# Minibinder design against a carboxymuconolactone decarboxylase-like protein

The site on this carboxymuconolactone decarboxylase-like domain-containing protein from Chloroflexota mixes exposed prolines and other nonpolar side chains with arginine-bearing loops. A binder must cover the nonpolar surface without stranding those charges away from water or a partner. Every structure and binding outcome here is a model's prediction, with nothing measured.

Target sequence: MTRVPLIKKQDLPQEKQHLYESISSSREHVARPFEALLNSPDVASKVAMLGEQLRYLSPTISPEIREIITLTIAKVFNCQYVWTHHCETAKEIGLRTEVIEAIKKGGPPRRLMPKEAVFIQFTKEILEEKAVRSPTYAAVEHLLGQQATVDLIVSIGYYTMMCISINALDLELEEGIEPIPLNDED

Starting binder sequence: EEFSPETQLIIDLRADRIADSDEGDGEDEEIQREAAELTHIMLRAEGRDFSLDEIFEIAEEVAAER

Here is the predicted structure of the unmutated complex.
Amino acid sequence: MTRVPLIKKQDLPQEKQHLYESISSSREHVARPFEALLNSPDVASKVAMLGEQLRYLSPTISPEIREIITLTIAKVFNCQYVWTHHCETAKEIGLRTEVIEAIKKGGPPRRLMPKEAVFIQFTKEILEEKAVRSPTYAAVEHLLGQQATVDLIVSIGYYTMMCISINALDLELEEGIEPIPLNDED
Amino acid sequence: EEFSPETQLIIDLRADRIADSDEGDGEDEEIQREAAELTHIMLRAEGRDFSLDEIFEIAEEVAAER
């Protein structure tokens, strides 16, 4: 059970409804995580603006790289909501199943392309070791250049914030959406 | 030779492709070259100065041990 109401436009005072509209107009509808964050409308608006910048207004990161880091973050945080939605997105953009399985299992990956392994490792170092080792940083900067490396780092922070928020609020999957398993059966 | 875990990861990926390759094609060769280039960059960031030829030999030795 989600710990806060899922906010609709009419739930906001009229003077705050423009903050709801700013999220819906840039995204066609307000996704459930933002309906929860809209319990704090000014904060939700700022979070949505950052996400829009990273994904749509200045896309320096390919869709494949974005899904790799997002799935890695969801795995590290055990975030079923993000994992389920982004496994679907990864399939839609043509991300190879081997990449999804490597992230899910967490062990030494087989049959990954070198850059896929680098982006998974970079994300795991940030999340699990709270720093990036020099060889991994050098590899990412070589692949992306300086600006896209900064954008990747901020994107990892953005999706981490979303996973934390979703987990802390016990946000449930939408009705009719089946969870995609995050962990293997024992 | 012992390498950092993150660099060893890339070496091992290249070695796996060497061991499993039935025949060289252009796509596989380009992927292996990219892996060798990434390994070179990562080793230099560790303060280690291997040539690309030496890096090719390292992955071939790892592949042969499978």

The 66-residue binder meets the target through its first two helices, and residues numbered above 66 belong to the target. Each step mutates the running best and is compared with it.

Step 1. Thr7Ala/Leu9Pro/Arg17Phe/Ile31Ala ranks far lower than the starting design. No reliable pose emerges, so only the old contacts can be read: binder Leu9 lies against target Pro109, Ala117 and Gln121, and binder Ile31 against Met113 and Pro114. Proline may distort helix 1 while alanine removes packing from helix 2, but neither effect is isolated.

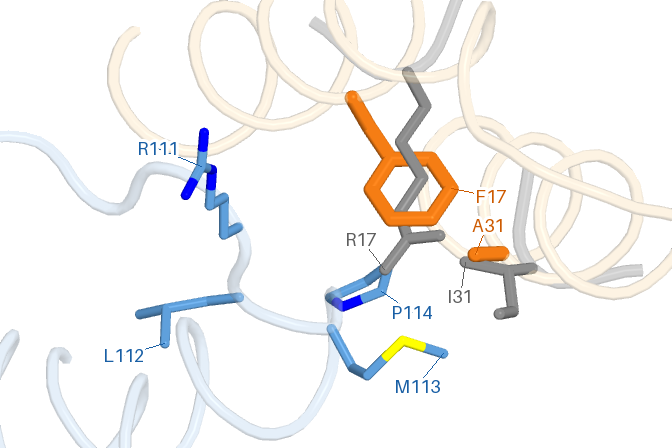
Ile31Ala and Arg17Phe near target Arg111, Leu112, Met113 and Pro114, with old side chains gray, new ones orange and target residues blue. Each close-up shows one of several predicted models, with close polar atoms joined by dashes; the text counts only contacts that most of the models share.

Step 2. Arg17Tyr is predicted to improve binding and joins the running best. On helix 1, the arginine only grazes target Arg111 and Leu112, whereas tyrosine packs against both and hydrogen-bonds to their backbone. Binder Leu13 also gains contact with target Pro114. A neutral ring with a hydroxyl probably suits this positive loop better than another positive charge.

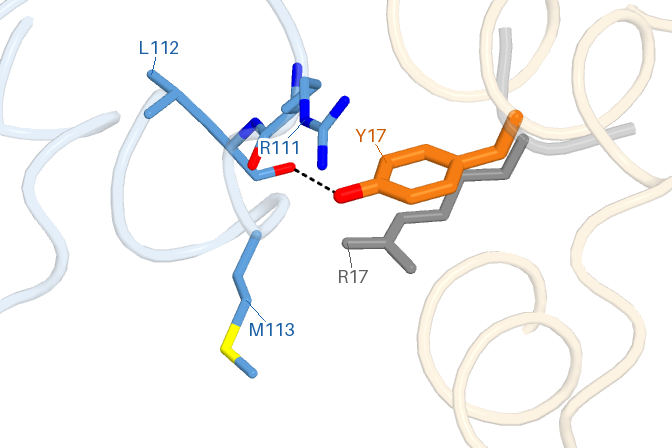
Arg17Tyr beside target Arg111, Leu112 and Met113.

Step 3. Ser4Met/Glu6Asp/Ile10Met/Leu13Lys is expected to hurt considerably. Binder Asp6 hydrogen-bonds to target Thr136 but lacks the glutamate's salt bridge with Arg133. Met4 reaches target Arg133 and Pro135, and position 10 shifts from Val118 to Pro114. Lys13 trades Pro114 packing for hydrogen bonds to the target backbone, while binder Tyr17 loses its packing. The new contacts apparently do not repay these losses.

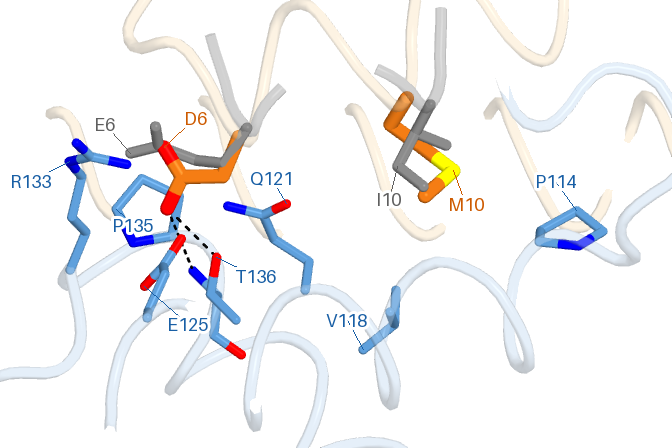
Glu6Asp and Ile10Met with target Pro114, Val118, Arg133 and Thr136.

Step 4. Glu61Arg is predicted to be harmless, ranking about the same, and is not carried forward. Neither side chain at this helix 3 position keeps contact with the target, which likely explains why reversing the charge matters so little.

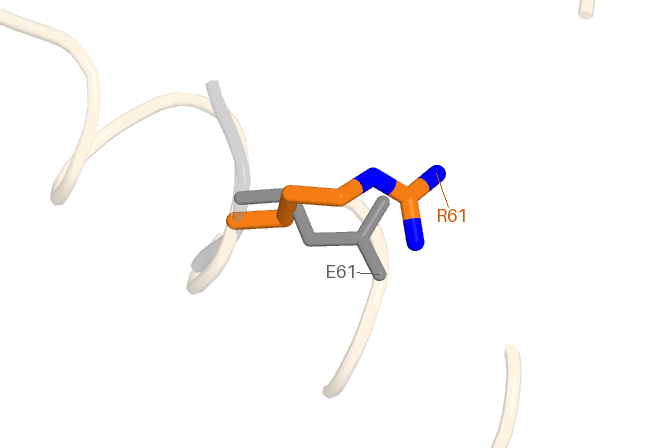
Glu61Arg, with no target residue near enough to be shown.

Step 5. Ile31Phe/Glu34Tyr/Leu38Val/Met42Ile is predicted to impair binding severely, and the binder cannot be placed with confidence. In the running best, these helix 2 residues together cover target Pro114, Pro135, Ala139 and Leu143. Two new rings may crowd Pro114, and beta-branched valine and isoleucine may fit the helix less well.

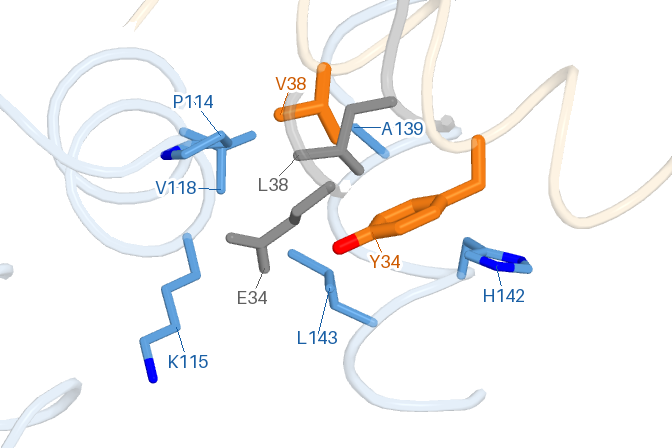
Leu38Val and Glu34Tyr near target Pro114, Ala139 and Leu143.

Step 6. With Leu9Ala/Asp16Glu/Ile31Tyr/Ala35Leu, the design ranks much lower. Binder Glu16 gains a salt bridge with target Arg110, and the larger Tyr31 and Leu35 still touch Pro114. However, Ala9 no longer reaches target Gln121, binder Ile10 leaves Val118, and binder Tyr17 loses its Arg111 packing and its hydrogen bond to Leu112. Added bulk on helix 2 may shift how helix 1 sits.

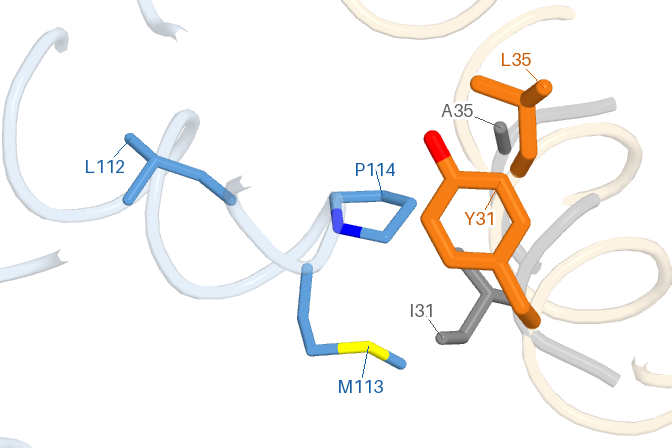
Ile31Tyr and Ala35Leu beside target Leu112, Met113 and Pro114.

Step 7. Leu9Lys/Leu13Ile/Ala35Val/Ala45Gly is predicted to be very harmful and yields no dependable complex. Lysine puts a charge where binder Leu9 meets target Pro109 and Gln121, while positions 13 and 35 gain beta branches next to Pro114. Binder Ala45 makes little contact, but glycine could loosen helix 2. Any of these might contribute.

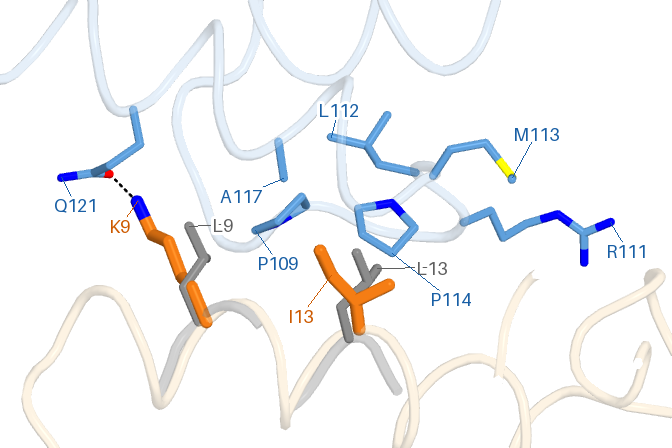
Leu13Ile and Leu9Lys with target Pro109, Leu112, Pro114 and Gln121.

Step 8. Thr7Ile/Ile10Met/Leu13Val/Phe50Leu ranks higher, and all four mutations join Tyr17 in the running best. Binder Ile7 rests on target Pro135, which threonine only brushes. Met10 moves from target Val118 to Pro114, Val13 keeps Pro114 but releases Leu112, and loop position 50 still makes no lasting contact. Elsewhere, binder Leu9 gains target Ala117 and binder Asp16 forms a salt bridge with Arg110. Helix 1 seems better seated, though the credit belongs to the group.

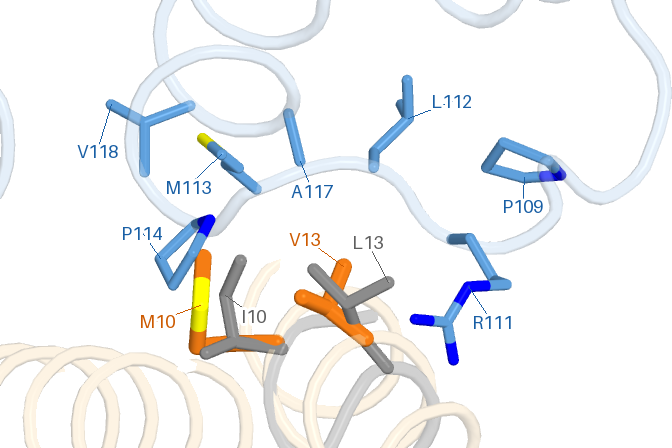
Leu13Val and Ile10Met near target Leu112, Pro114 and Val118.

Step 9. Val13Ile/Asp28Tyr/Met42Leu/Arg66Tyr is expected to hurt badly. Binder Ile13 adds contact with target Pro109, and Tyr66 removes a positive charge near Arg110. Against that, Tyr28 forfeits a salt bridge with target Arg111, Leu42 loses Ala139, and binder Glu6, Ile7 and Leu9 each lose packing. Losses spread over both helices probably outweigh the gains.

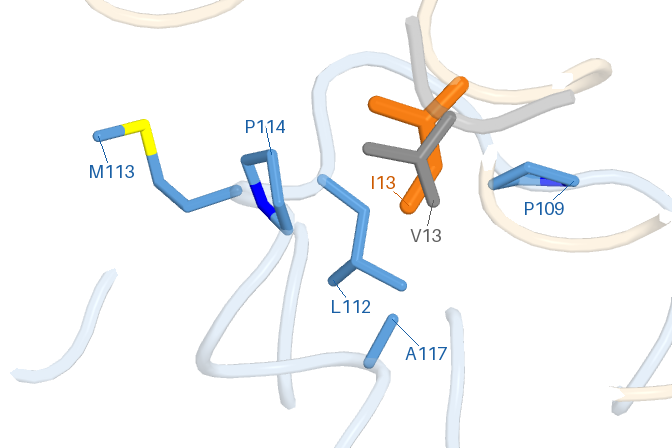
Val13Ile beside target Pro109, Leu112 and Pro114.

Step 10. Ile41Phe alone ranks far lower. On helix 2, isoleucine touches target Ala138 and His142, but phenylalanine keeps only His142, and binder Glu37 loses its hydrogen bond to that histidine. Both side chains are nonpolar, so the ring's size or shape is the likely problem.

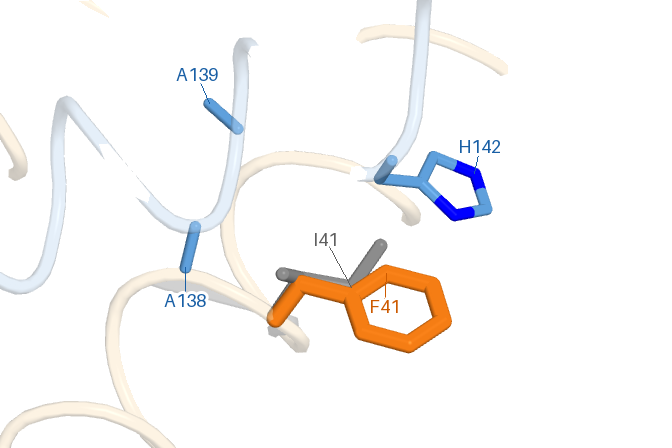
Ile41Phe with target Ala138, Ala139 and His142.

Step 11. Met10Leu/Asp16Glu/Tyr17Phe/Ile31Val is predicted to impair binding greatly. Binder Leu10 and Val31 keep target Pro114 and add nonpolar contacts. Phe17, lacking the hydroxyl, loses the hydrogen bonds to the target backbone, Glu16 hardly engages the loop, and binder Asp28 loses its salt bridge with Arg111. Extra packing seems a poor substitute for this polar network.

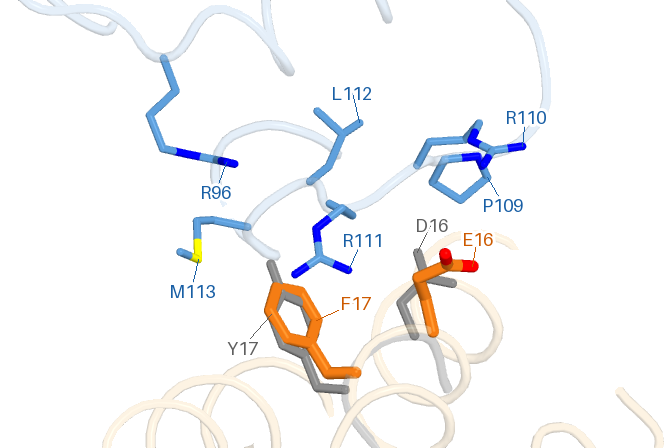
Asp16Glu and Tyr17Phe near target Arg110, Arg111, Leu112 and Met113.

Step 12. Leu9Arg/Asp20Glu/Glu34Asp/Glu37Gln ranks far below the running best. Binder Glu20 pairs with both target Arg110 and Arg111, but binder Asp16 loses Arg110. Arg9 gives up the leucine's packing, Asp34 scarcely reaches target Pro114, and Gln37 drops the hydrogen bond to His142. The new salt bridge appears merely to replace an old one while other contacts fade.

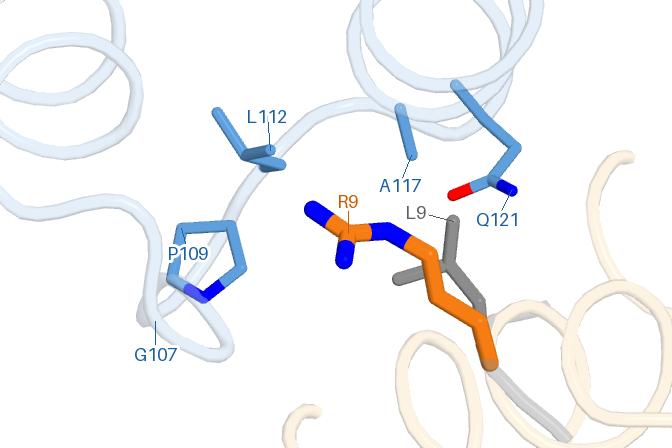
Leu9Arg beside target Pro109, Ala117 and Gln121.

Step 13. Ile41Val is expected to hurt, though less than phenylalanine at this position. Valine still touches target Ala138 and His142, and the only contact lost is binder Asp20's packing against Arg111. The local contacts do not explain the drop, although the shorter side chain may fill the space less completely.

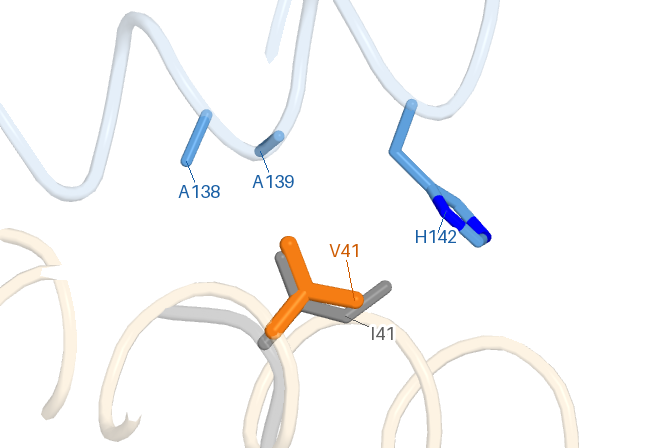
Ile41Val with target Ala138, Ala139 and His142.

Step 14. Asp16Asn/Ile31Lys/Leu38Phe/Arg66Lys is predicted to be strongly harmful. Neutral Asn16 hydrogen-bonds to the backbone of target Pro109 instead of holding Arg110 and Arg111, and binder Asp20 also loses its salt bridge. Phe38 gives up target Ala139, and binder Glu37 its bond to His142. Lys31 still touches target Pro114, while Lys66 has no stable contact. Lost charge pairing and a poorly fitting ring are both plausible causes.

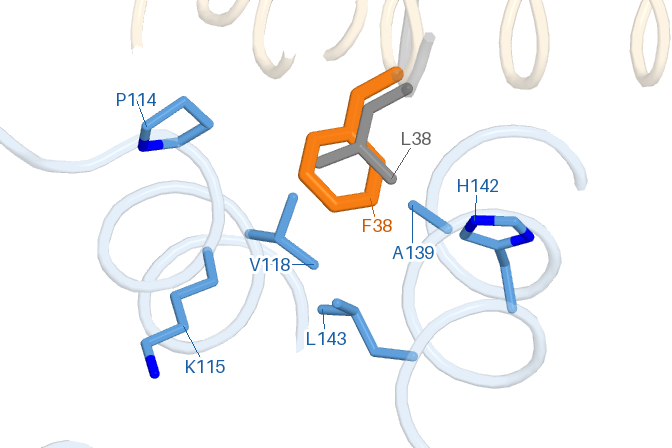
Leu38Phe near target Pro114, Ala139, His142 and Leu143.

Step 15. Asp16Glu by itself ranks lower. Glutamate keeps the packing against target Arg111 but loses the hydrogen bond to its backbone and the salt bridge with Arg110. Since the charge is unchanged, aspartate's shorter reach seems to matter. Glutamate does pair with Arg110 in step 6, so the fit probably depends on the surrounding binder residues.

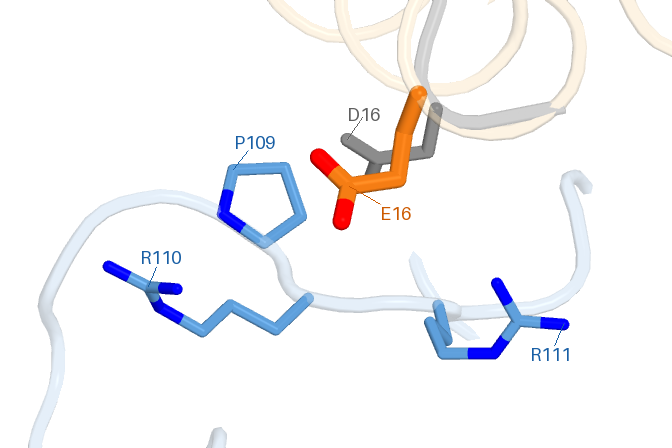
Asp16Glu beside target Pro109, Arg110 and Arg111.

Step 16. Pro5Trp/Glu37Ser/Met42Tyr/Arg66Gln is expected to hurt substantially, leaving no trustworthy pose. Serine may be too short to preserve binder Glu37's hydrogen bond with target His142, and tyrosine may not fit where binder Met42 lies on Pro135 and Ala139. Binder Pro5 and Arg66 sit at the margins, but their mutations cannot be ruled out.

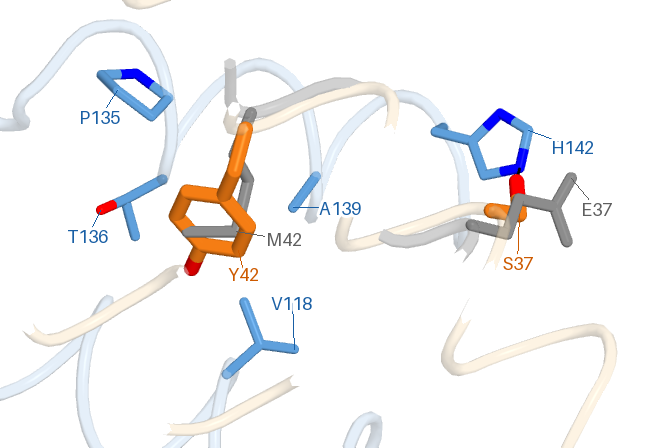
Met42Tyr and Glu37Ser with target Pro135, Ala139 and His142.

Step 17. Leu9Ala/Tyr17His/Ile31Met/Glu46Tyr ranks much lower, and its placement is too uncertain to interpret. Alanine removes most of binder Leu9's packing surface, and histidine may not reach the target backbone as Tyr17 does. The other mutations alter side chains that rest on target Pro114 and Pro135, so the cause remains unresolved.

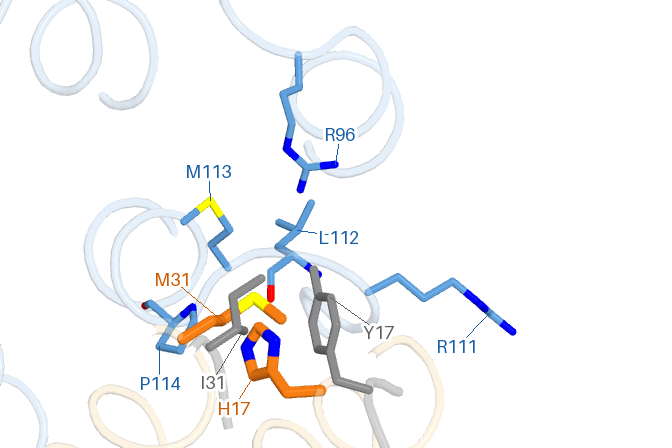
Tyr17His and Ile31Met near target Arg111, Leu112, Met113 and Pro114.

The best design overall comes from step 8 and carries Thr7Ile/Ile10Met/Leu13Val/Arg17Tyr/Phe50Leu. It ranks far higher than the start, and its interface is predicted with confidence.

Final binder sequence: EEFSPEIQLMIDVRADYIADSDEGDGEDEEIQREAAELTHIMLRAEGRDLSLDEIFEIAEEVAAER

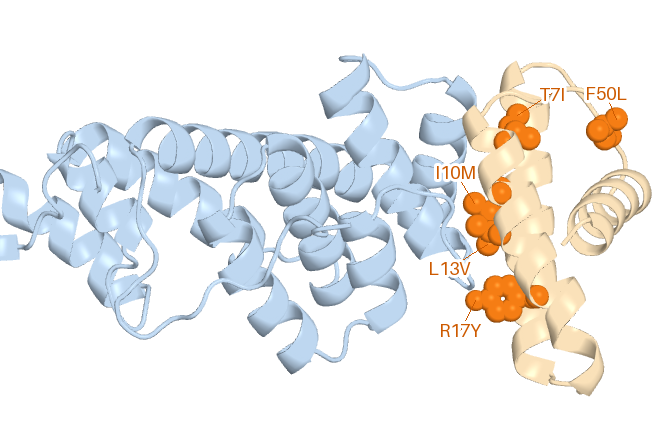
The final complex, with the target pale blue, the binder pale orange and side chains that differ from the start as orange spheres.

At the target loop from Arg110 to Leu112, the predictions favor a tyrosine with acidic neighbors. Binder Tyr17, the only improvement traced to a single mutation, supplies both packing and hydrogen bonds to the backbone. Binder Asp16 pairs with Arg110 and is preferred to glutamate, while Asp20 and Asp28 pair with Arg111.

Over the nonpolar surface, they favor nonaromatic side chains of closely matched size. Binder Met10, Val13, Ile31, Ala35 and Leu38 surround target Pro114, Ile7 and Met42 cover Pro135, and Leu9 lies on Pro109, Ala117 and Gln121. Binder position 41 prefers isoleucine to valine or phenylalanine against target Ala138 and His142. At the edges, binder Glu6 pairs with target Arg133 and Glu37 hydrogen-bonds to His142.

The predictions disfavor new aromatic rings on the contact face of helix 2, replacing Leu9 with proline, alanine or a positive residue, and trading the loop's polar contacts for more packing. The evidence is most direct at positions 16, 17 and 41, since the other interface preferences rest on modelled contacts and mutations made in groups.